Engineer: How does an antibody grip a surface where acidic and basic side chains lie among hydrophobic ones? The target is a bacterial DUF4258 domain-containing protein.

Target sequence: MLKEREISEEWVWRTINNSDWENIGEDNNIHYFKSIVEHKEQVLHVVVNPHISPKKVVTVFFDRRARRQK

Starting antibody Fv: VH: QVQLVQSGAEVKKPGASVKVSCKASGYTFTSYIVNWVRQAPGQGLEWMGWINPGDGNTDYAQKVQGRVTMTADTSTSTAYMDLRSLRSDDTAVYYCARGMLYPTDDSEDVWGQGTTVTVSS VL: DIVMTQTPLSLSVTPGQPASISCKSSQSVEKKYEFTFLYWYLQKPGQPPQLLIYEVSNRASGVPDRFSGSGSGTDFTLKISRVEAEDVGIYYCMQSRQDPYTFGQGTKVEIK

Predicted complex (target, then binder):
Amino acid sequence: MLKEREISEEWVWRTINNSDWENIGEDNNIHYFKSIVEHKEQVLHVVVNPHISPKKVVTVFFDRRARRQK
Amino acid sequence: QVQLVQSGAEVKKPGASVKVSCKASGYTFTSYIVNWVRQAPGQGLEWMGWINPGDGNTDYAQKVQGRVTMTADTSTSTAYMDLRSLRSDDTAVYYCARGMLYPTDDSEDVWGQGTTVTVSS
Amino acid sequence: DIVMTQTPLSLSVTPGQPASISCKSSQSVEKKYEFTFLYWYLQKPGQPPQLLIYEVSNRASGVPDRFSGSGSGTDFTLKISRVEAEDVGIYYCMQSRQDPYTFGQGTKVEIK
Repeated sequence: MLKEREISEEWVWRTINNSDWENIGEDNNIHYFKSIVEHKEQVLHVVVNPHISPKKVVTVFFDRRARRQK
Repeated sequence: QVQLVQSGAEVKKPGASVKVSCKASGYTFTSYIVNWVRQAPGQGLEWMGWINPGDGNTDYAQKVQGRVTMTADTSTSTAYMDLRSLRSDDTAVYYCARGMLYPTDDSEDVWGQGTTVTVSS
Repeated sequence: DIVMTQTPLSLSVTPGQPASISCKSSQSVEKKYEFTFLYWYLQKPGQPPQLLIYEVSNRASGVPDRFSGSGSGTDFTLKISRVEAEDVGIYYCMQSRQDPYTFGQGTKVEIK
């Protein structure tokens, strides 16, 4: 997953640990969002399935349409 | 077979510098951070910082800020930790490590064998 | 800094008996939606540390099921249900929720 998208693990952990915002989506997964300065300030979107053990990072991608909701 | 192999033991005088190497193999070097952790004789583990070989970013513990430089050479898959202005309380075994944050799909916790740095007058 | 406090600092255990190690953090190591940055390491004599447990309770690859972790918030426990000779070493909890990453003082486990 990381290798395929050329995404550093640190960016993934930065997004999970210190997200700009997060929510539980309709998929019942946890969605974390963080602007990554090293990647043109684009928003990294990390999706985690918390319902299995260990928890699994389902997908990671730069989300051009992500916006913080109030 | 993920491997981190460190350079050999060093003996230094106070005020000198030491540069420890950590050669990685068996994984995509630029996708994972390299942590540096030290252990003084008879003491616990102390995190010193990390380097991200993919973007060159570093994060240093406050105690060593200003005296440490962590670098990575992607052509040789080697991380370096350069500690300057050595003091006797820098005497320790220095480890490089992958996987200290959260294991990923292909994650294995991997530590180098350790490099003993002795600082004495 | 988040201070990680382990108790006890030393255990002497008869082989086959259980052991329990407490780790308390000075601040929560949890992130919203149940992600917790709490880890356990074992350093066997003469070896580098090795990961035992990640995210409170998940055993790392190759770690026997006699090791279990539990806890939440600031209060965490590592249990060994039946201590064996190969379990001798120093156990550390560690947090990566906040810089600097910090370890507990270590708990030395010995066979008596």

Analyst: It has to cover the nonpolar patches without burying unpartnered charges. All structures here are computed, and the binding changes come from a model's assessment of each interface, not from measurement. HC and LC mark the antibody's heavy and light chains, with residues numbered sequentially along each.

Engineer: The first step is HC Asn52Tyr/LC Lys31Tyr. The asparagine hydrogen-bonds to target Ser8, while the lysine touches target Asn17 and forms a salt bridge with Glu22.

Analyst: By the model, this variant is far less likely to bind. No reliable pose emerges. Losing both polar pairings may be responsible, but their effects cannot be separated.

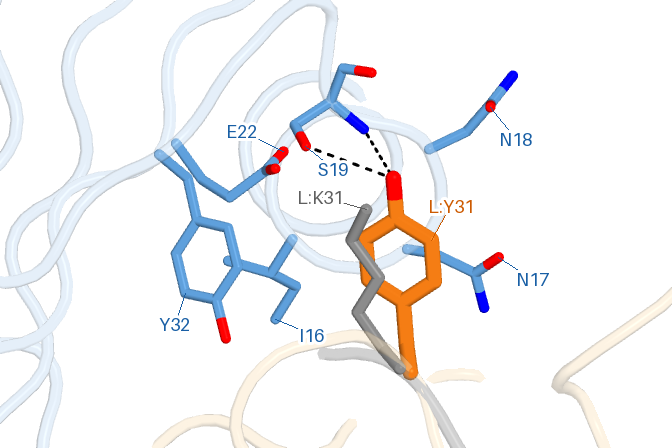
LC Lys31Tyr near target Asn17 and Glu22, with the old side chain gray, the new one orange and target residues blue. Here and below, any dashes link polar atoms that lie close in one sampled model; some don't hold up in repeat predictions, and the text doesn't count them.

Engineer: What about HC Ile33His? The isoleucine rests against target Glu10, and its backbone bonds to Glu9.

Analyst: Predicted binding becomes far less likely, with no dependable structure. A polar ring may fit poorly where the branched aliphatic chain sits.

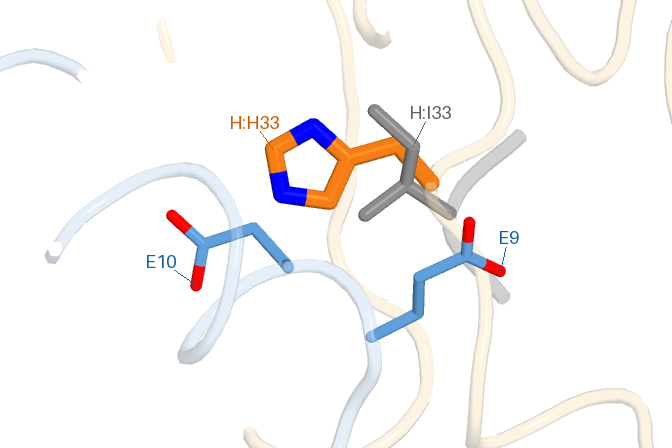
HC Ile33His beside target Glu9 and Glu10.

Engineer: And HC Trp50His/LC Lys31Ser? The tryptophan lies against target Glu10, and the lysine pairs with target Glu22.

Analyst: The model finds this less likely to bind and cannot place it with confidence. Both side chains shrink, plausibly costing packing and the salt bridge.

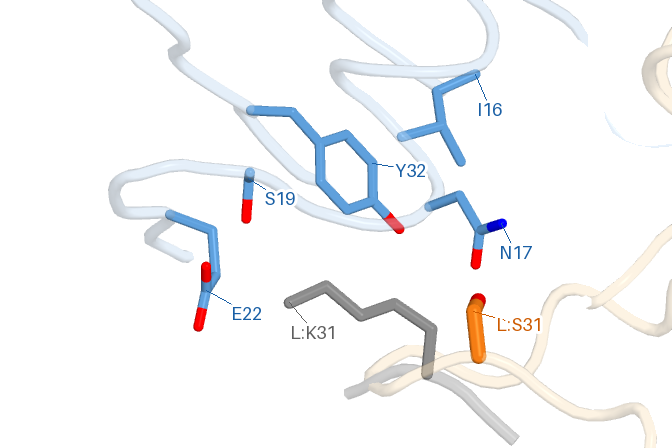
LC Lys31Ser near target Asn17 and Glu22.

Engineer: How does HC Ile33Tyr fare, back beside target Glu9 and Glu10?

Analyst: It is far less likely to bind in the prediction, and its pose is uncertain. Two different rings do badly here, suggesting limited room. The starting design remains the baseline.

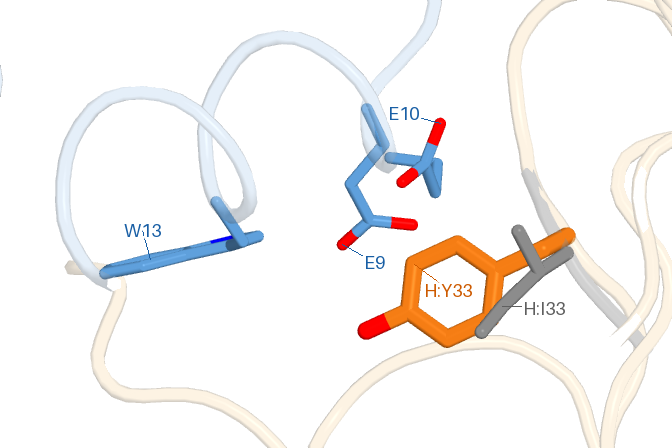
HC Ile33Tyr with target Glu9, Glu10 and Trp13.

Engineer: HC Tyr102Phe/LC Tyr101Phe removes two hydroxyls. The HC tyrosine packs against target Trp13 and hydrogen-bonds to it and to the Lys55 backbone. The LC tyrosine has no consistent partner.

Analyst: The pair is more likely to bind, by the model, and becomes the baseline. Both phenylalanines touch target Trp13, the HC one also reaches Val12, and the LC Ser96 backbone gains a bond to target Trp13. This patch seems to suit nonpolar rings, though neither substitution is isolated.

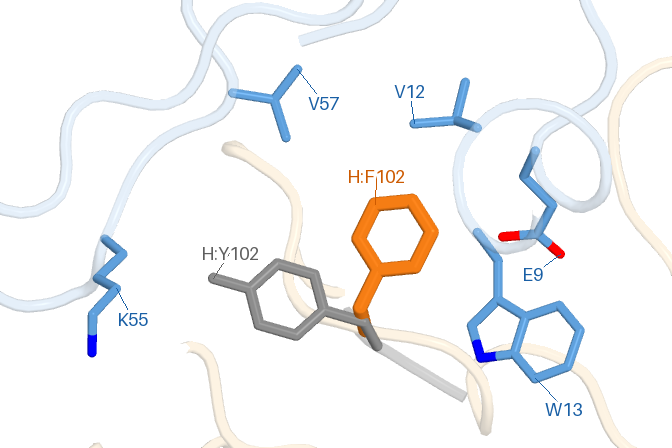
HC Tyr102Phe among target Val12, Trp13 and Lys55.

Engineer: Next is HC Asn57Asp/LC Tyr33Arg. The asparagine hydrogen-bonds to target Glu38, and the tyrosine covers target Glu22, Ile24 and Ile30.

Analyst: The modelled chance of binding falls. The aspartate puts a negative charge beside target Glu38, and the arginine finds no lasting contact. Repulsion and lost packing could both contribute.

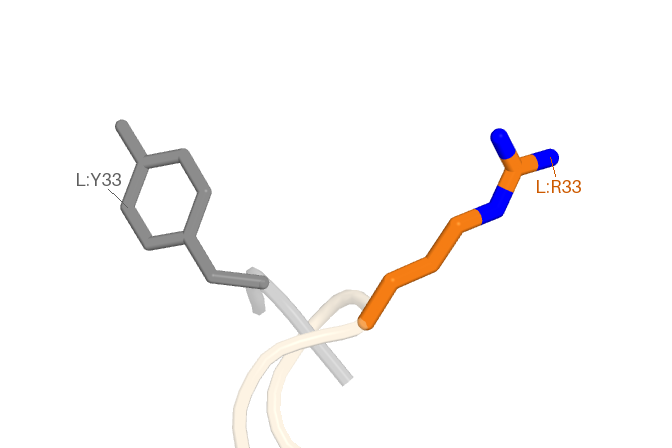
LC Tyr33Arg, with the old binder overlaid on the new pose and no target residue close enough to draw.

Engineer: What of HC Thr28Asn/LC Ser96Phe? The threonine grazes target Arg5, and the serine has that backbone bond to target Trp13.

Analyst: The model rates it about as likely to bind, so the baseline stays. The asparagine bonds to the target Lys3 backbone, and the phenylalanine keeps the main-chain bond to Trp13. LC Arg97 loses one bond to target Asn17, so gains and losses may cancel.

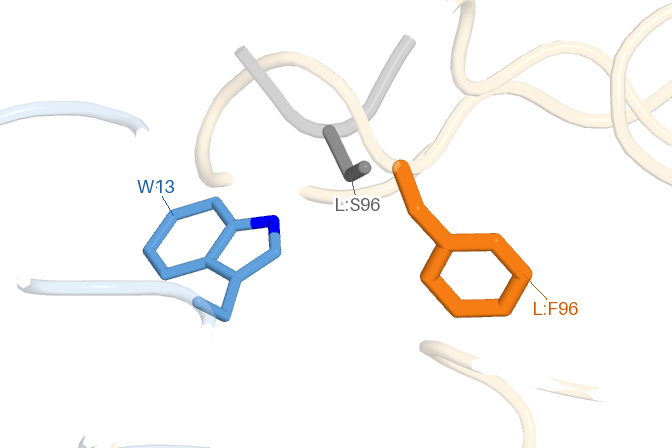
LC Ser96Phe beside target Trp13.

Engineer: In HC Ser31Gly/HC Asp55Glu, the serine shares a backbone bond with target Glu9. The aspartate hydrogen-bonds to target Trp11, close to Glu10 and Glu38.

Analyst: Binding is predicted to be less likely. Glycine preserves the backbone bond, while glutamate touches target Trp11 and Glu38 without the hydrogen bond. The longer acid may be misplaced, or glycine may loosen the loop.

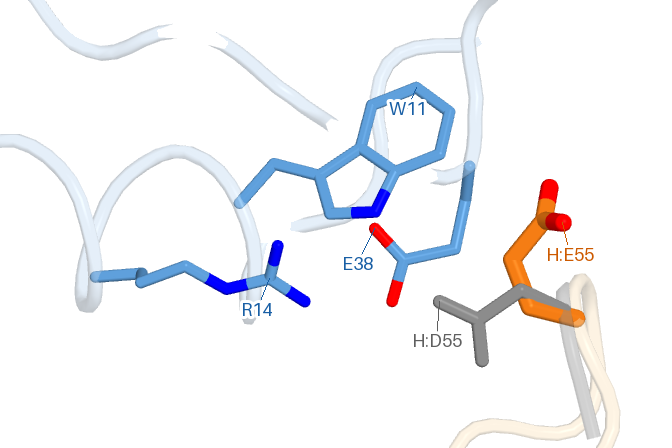
HC Asp55Glu with target Trp11, Arg14 and Glu38.

Engineer: And HC Leu101Pro, where leucine contacts target Glu9, Glu10 and Trp13?

Analyst: That is less likely to bind, according to the model. Proline only brushes target Trp13. It probably lacks the reach, and may also constrain the loop.

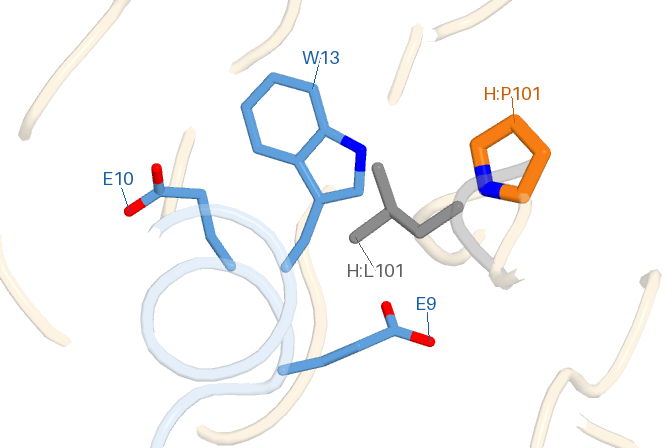
HC Leu101Pro near target Glu9, Glu10 and Trp13.

Engineer: LC Glu34Gly/LC Asp99Thr removes two acids. The glutamate's backbone bonds to target Lys55, and the aspartate hardly meets target Trp13.

Analyst: The predicted likelihood of binding rises, making this the baseline. Both contacts persist, and LC Phe35 gains target Val57, although LC Tyr33 loses some packing. The contacts do not clearly explain the gain; a more flexible loop or less negative charge might.

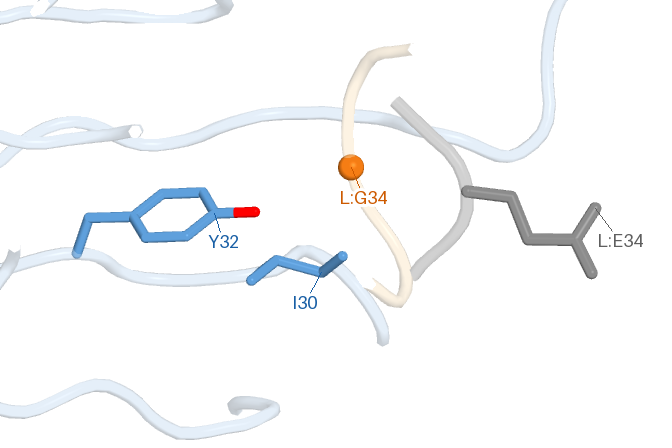
LC Glu34Gly near target Ile30 and Tyr32, with the old binder overlaid on the new pose.

Engineer: What does HC Gly99Leu do? The glycine makes no regular contact with the target.

Analyst: It makes binding more likely in the model and is carried forward. Leucine itself only skims target Glu9, but HC Pro103 gains a backbone-to-backbone bond with target Val57, and HC Asp105 a salt bridge with target Lys56. The benefit is probably indirect, through the shape of this HC loop.

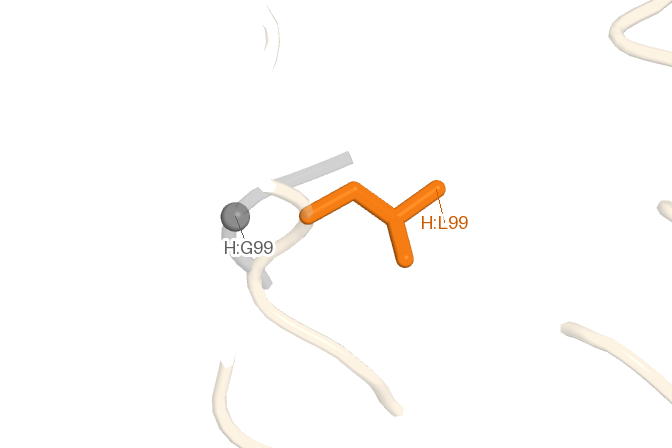
HC Gly99Leu, with no target residue near enough to show.

Engineer: Consider LC Lys31Asn/LC Arg97Lys. The lysine now pairs with target Glu22, touches Tyr32 and bonds to the Ile16 backbone. The arginine bonds to both the side chain and backbone of target Asn17.

Analyst: The model judges this less likely to bind. Asparagine bonds to target Ile16 and Tyr32, while LC Lys32 takes over the salt bridge. The new lysine holds target Asn17 only through its own backbone, so arginine's double grip may be missed.

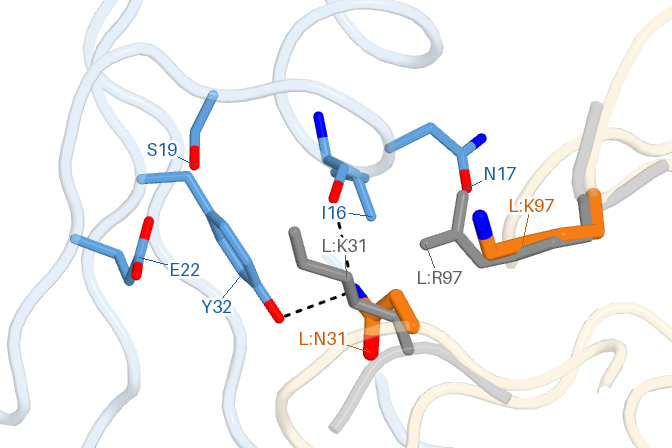
LC Lys31Asn/LC Arg97Lys with target Ile16, Asn17, Glu22 and Tyr32.

Engineer: How about LC Phe35Tyr? That ring sits among target Ile16, Val48, Lys55, Lys56 and Val57.

Analyst: One added hydroxyl leaves predicted binding less likely. Tyrosine bonds to the target Lys55 backbone but loses Ile16, Lys56 and Val57. The bond apparently does not repay the lost packing.

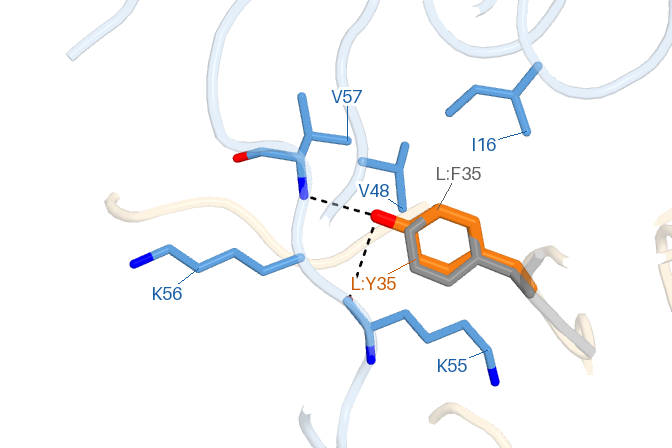
LC Phe35Tyr among target Ile16, Val48, Lys55, Lys56 and Val57.

Engineer: And LC Gly34Glu/LC Tyr54Asn? The glycine's backbone bonds to target Lys55, and the framework tyrosine leans on target Pro54.

Analyst: This step comes out less likely to bind in the model. The backbone bond survives, but asparagine scarcely reaches target Pro54, and LC Phe35 loses target Lys56 and Val57. Either substitution could be responsible.

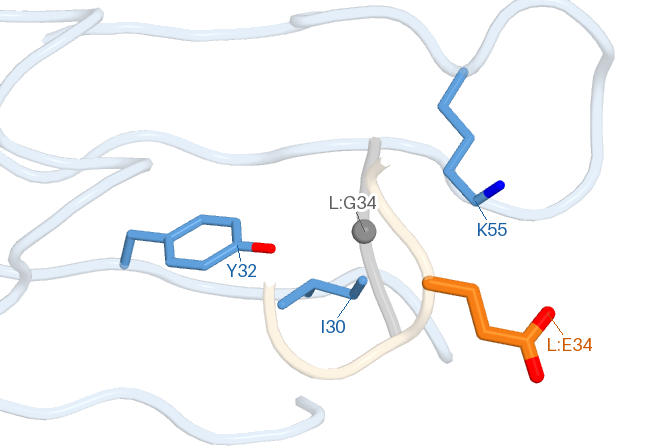
LC Gly34Glu near target Ile30, Tyr32 and Lys55.

Engineer: What happens with LC Asn58Trp, where asparagine also touches target Pro54?

Analyst: The computed likelihood of binding is essentially unchanged, and the baseline stands. Tryptophan covers target Ser53 as well as Pro54, but the extra surface seems to add little.

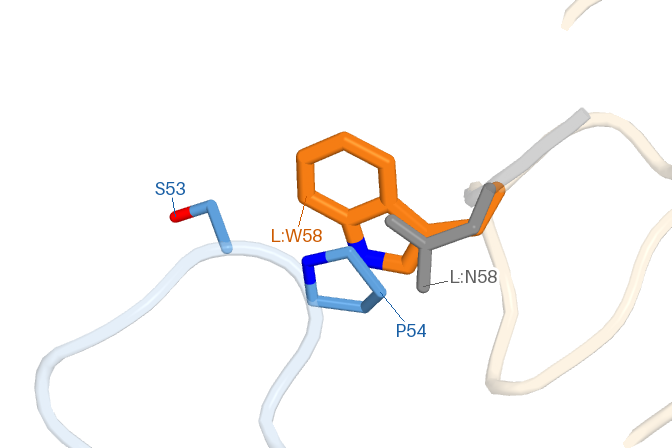
LC Asn58Trp beside target Ser53 and Pro54.

Engineer: Which design ranks best overall?

Analyst: The one carrying HC Gly99Leu/HC Tyr102Phe/LC Glu34Gly/LC Asp99Thr/LC Tyr101Phe, which by the model is far more likely to bind than the start.

Its sequence: VH: QVQLVQSGAEVKKPGASVKVSCKASGYTFTSYIVNWVRQAPGQGLEWMGWINPGDGNTDYAQKVQGRVTMTADTSTSTAYMDLRSLRSDDTAVYYCARLMLFPTDDSEDVWGQGTTVTVSS VL: DIVMTQTPLSLSVTPGQPASISCKSSQSVEKKYGFTFLYWYLQKPGQPPQLLIYEVSNRASGVPDRFSGSGSGTDFTLKISRVEAEDVGIYYCMQSRQTPFTFGQGTKVEIK

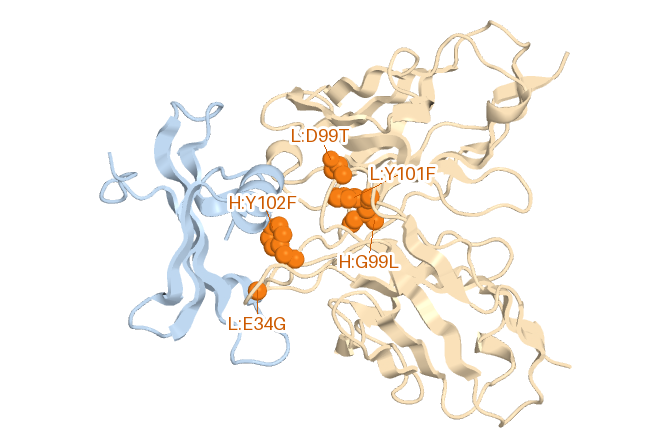
The final complex, with the target pale blue, the binder pale orange and side chains that differ from the start as orange spheres.

Engineer: So what does this target want from a binder?

Analyst: The predictions favor a nonpolar center, with HC Leu101, HC Phe102 and LC Phe101 around target Trp13, and LC Phe35 against target Ile16, Val48 and Val57. Leucine at HC 99, and perhaps glycine at LC 34, seem to help neighboring residues reach target Lys56 and Val57.

Around that center, they favor HC Ile33 against target Glu9 and Glu10. With less certainty, because these changed only in pairs, they favor keeping the aromatic HC Trp50 and LC Tyr54, along with matched polar partners: HC Asn52 for target Ser8, HC Asp55 for Trp11, HC Asn57 for Glu38, LC Lys31 for Glu22 and LC Arg97 for Asn17.

They disfavor histidine or tyrosine at HC 33, proline at HC 101, a hydroxyl on the LC 35 ring, and possibly another acid beside target Glu38.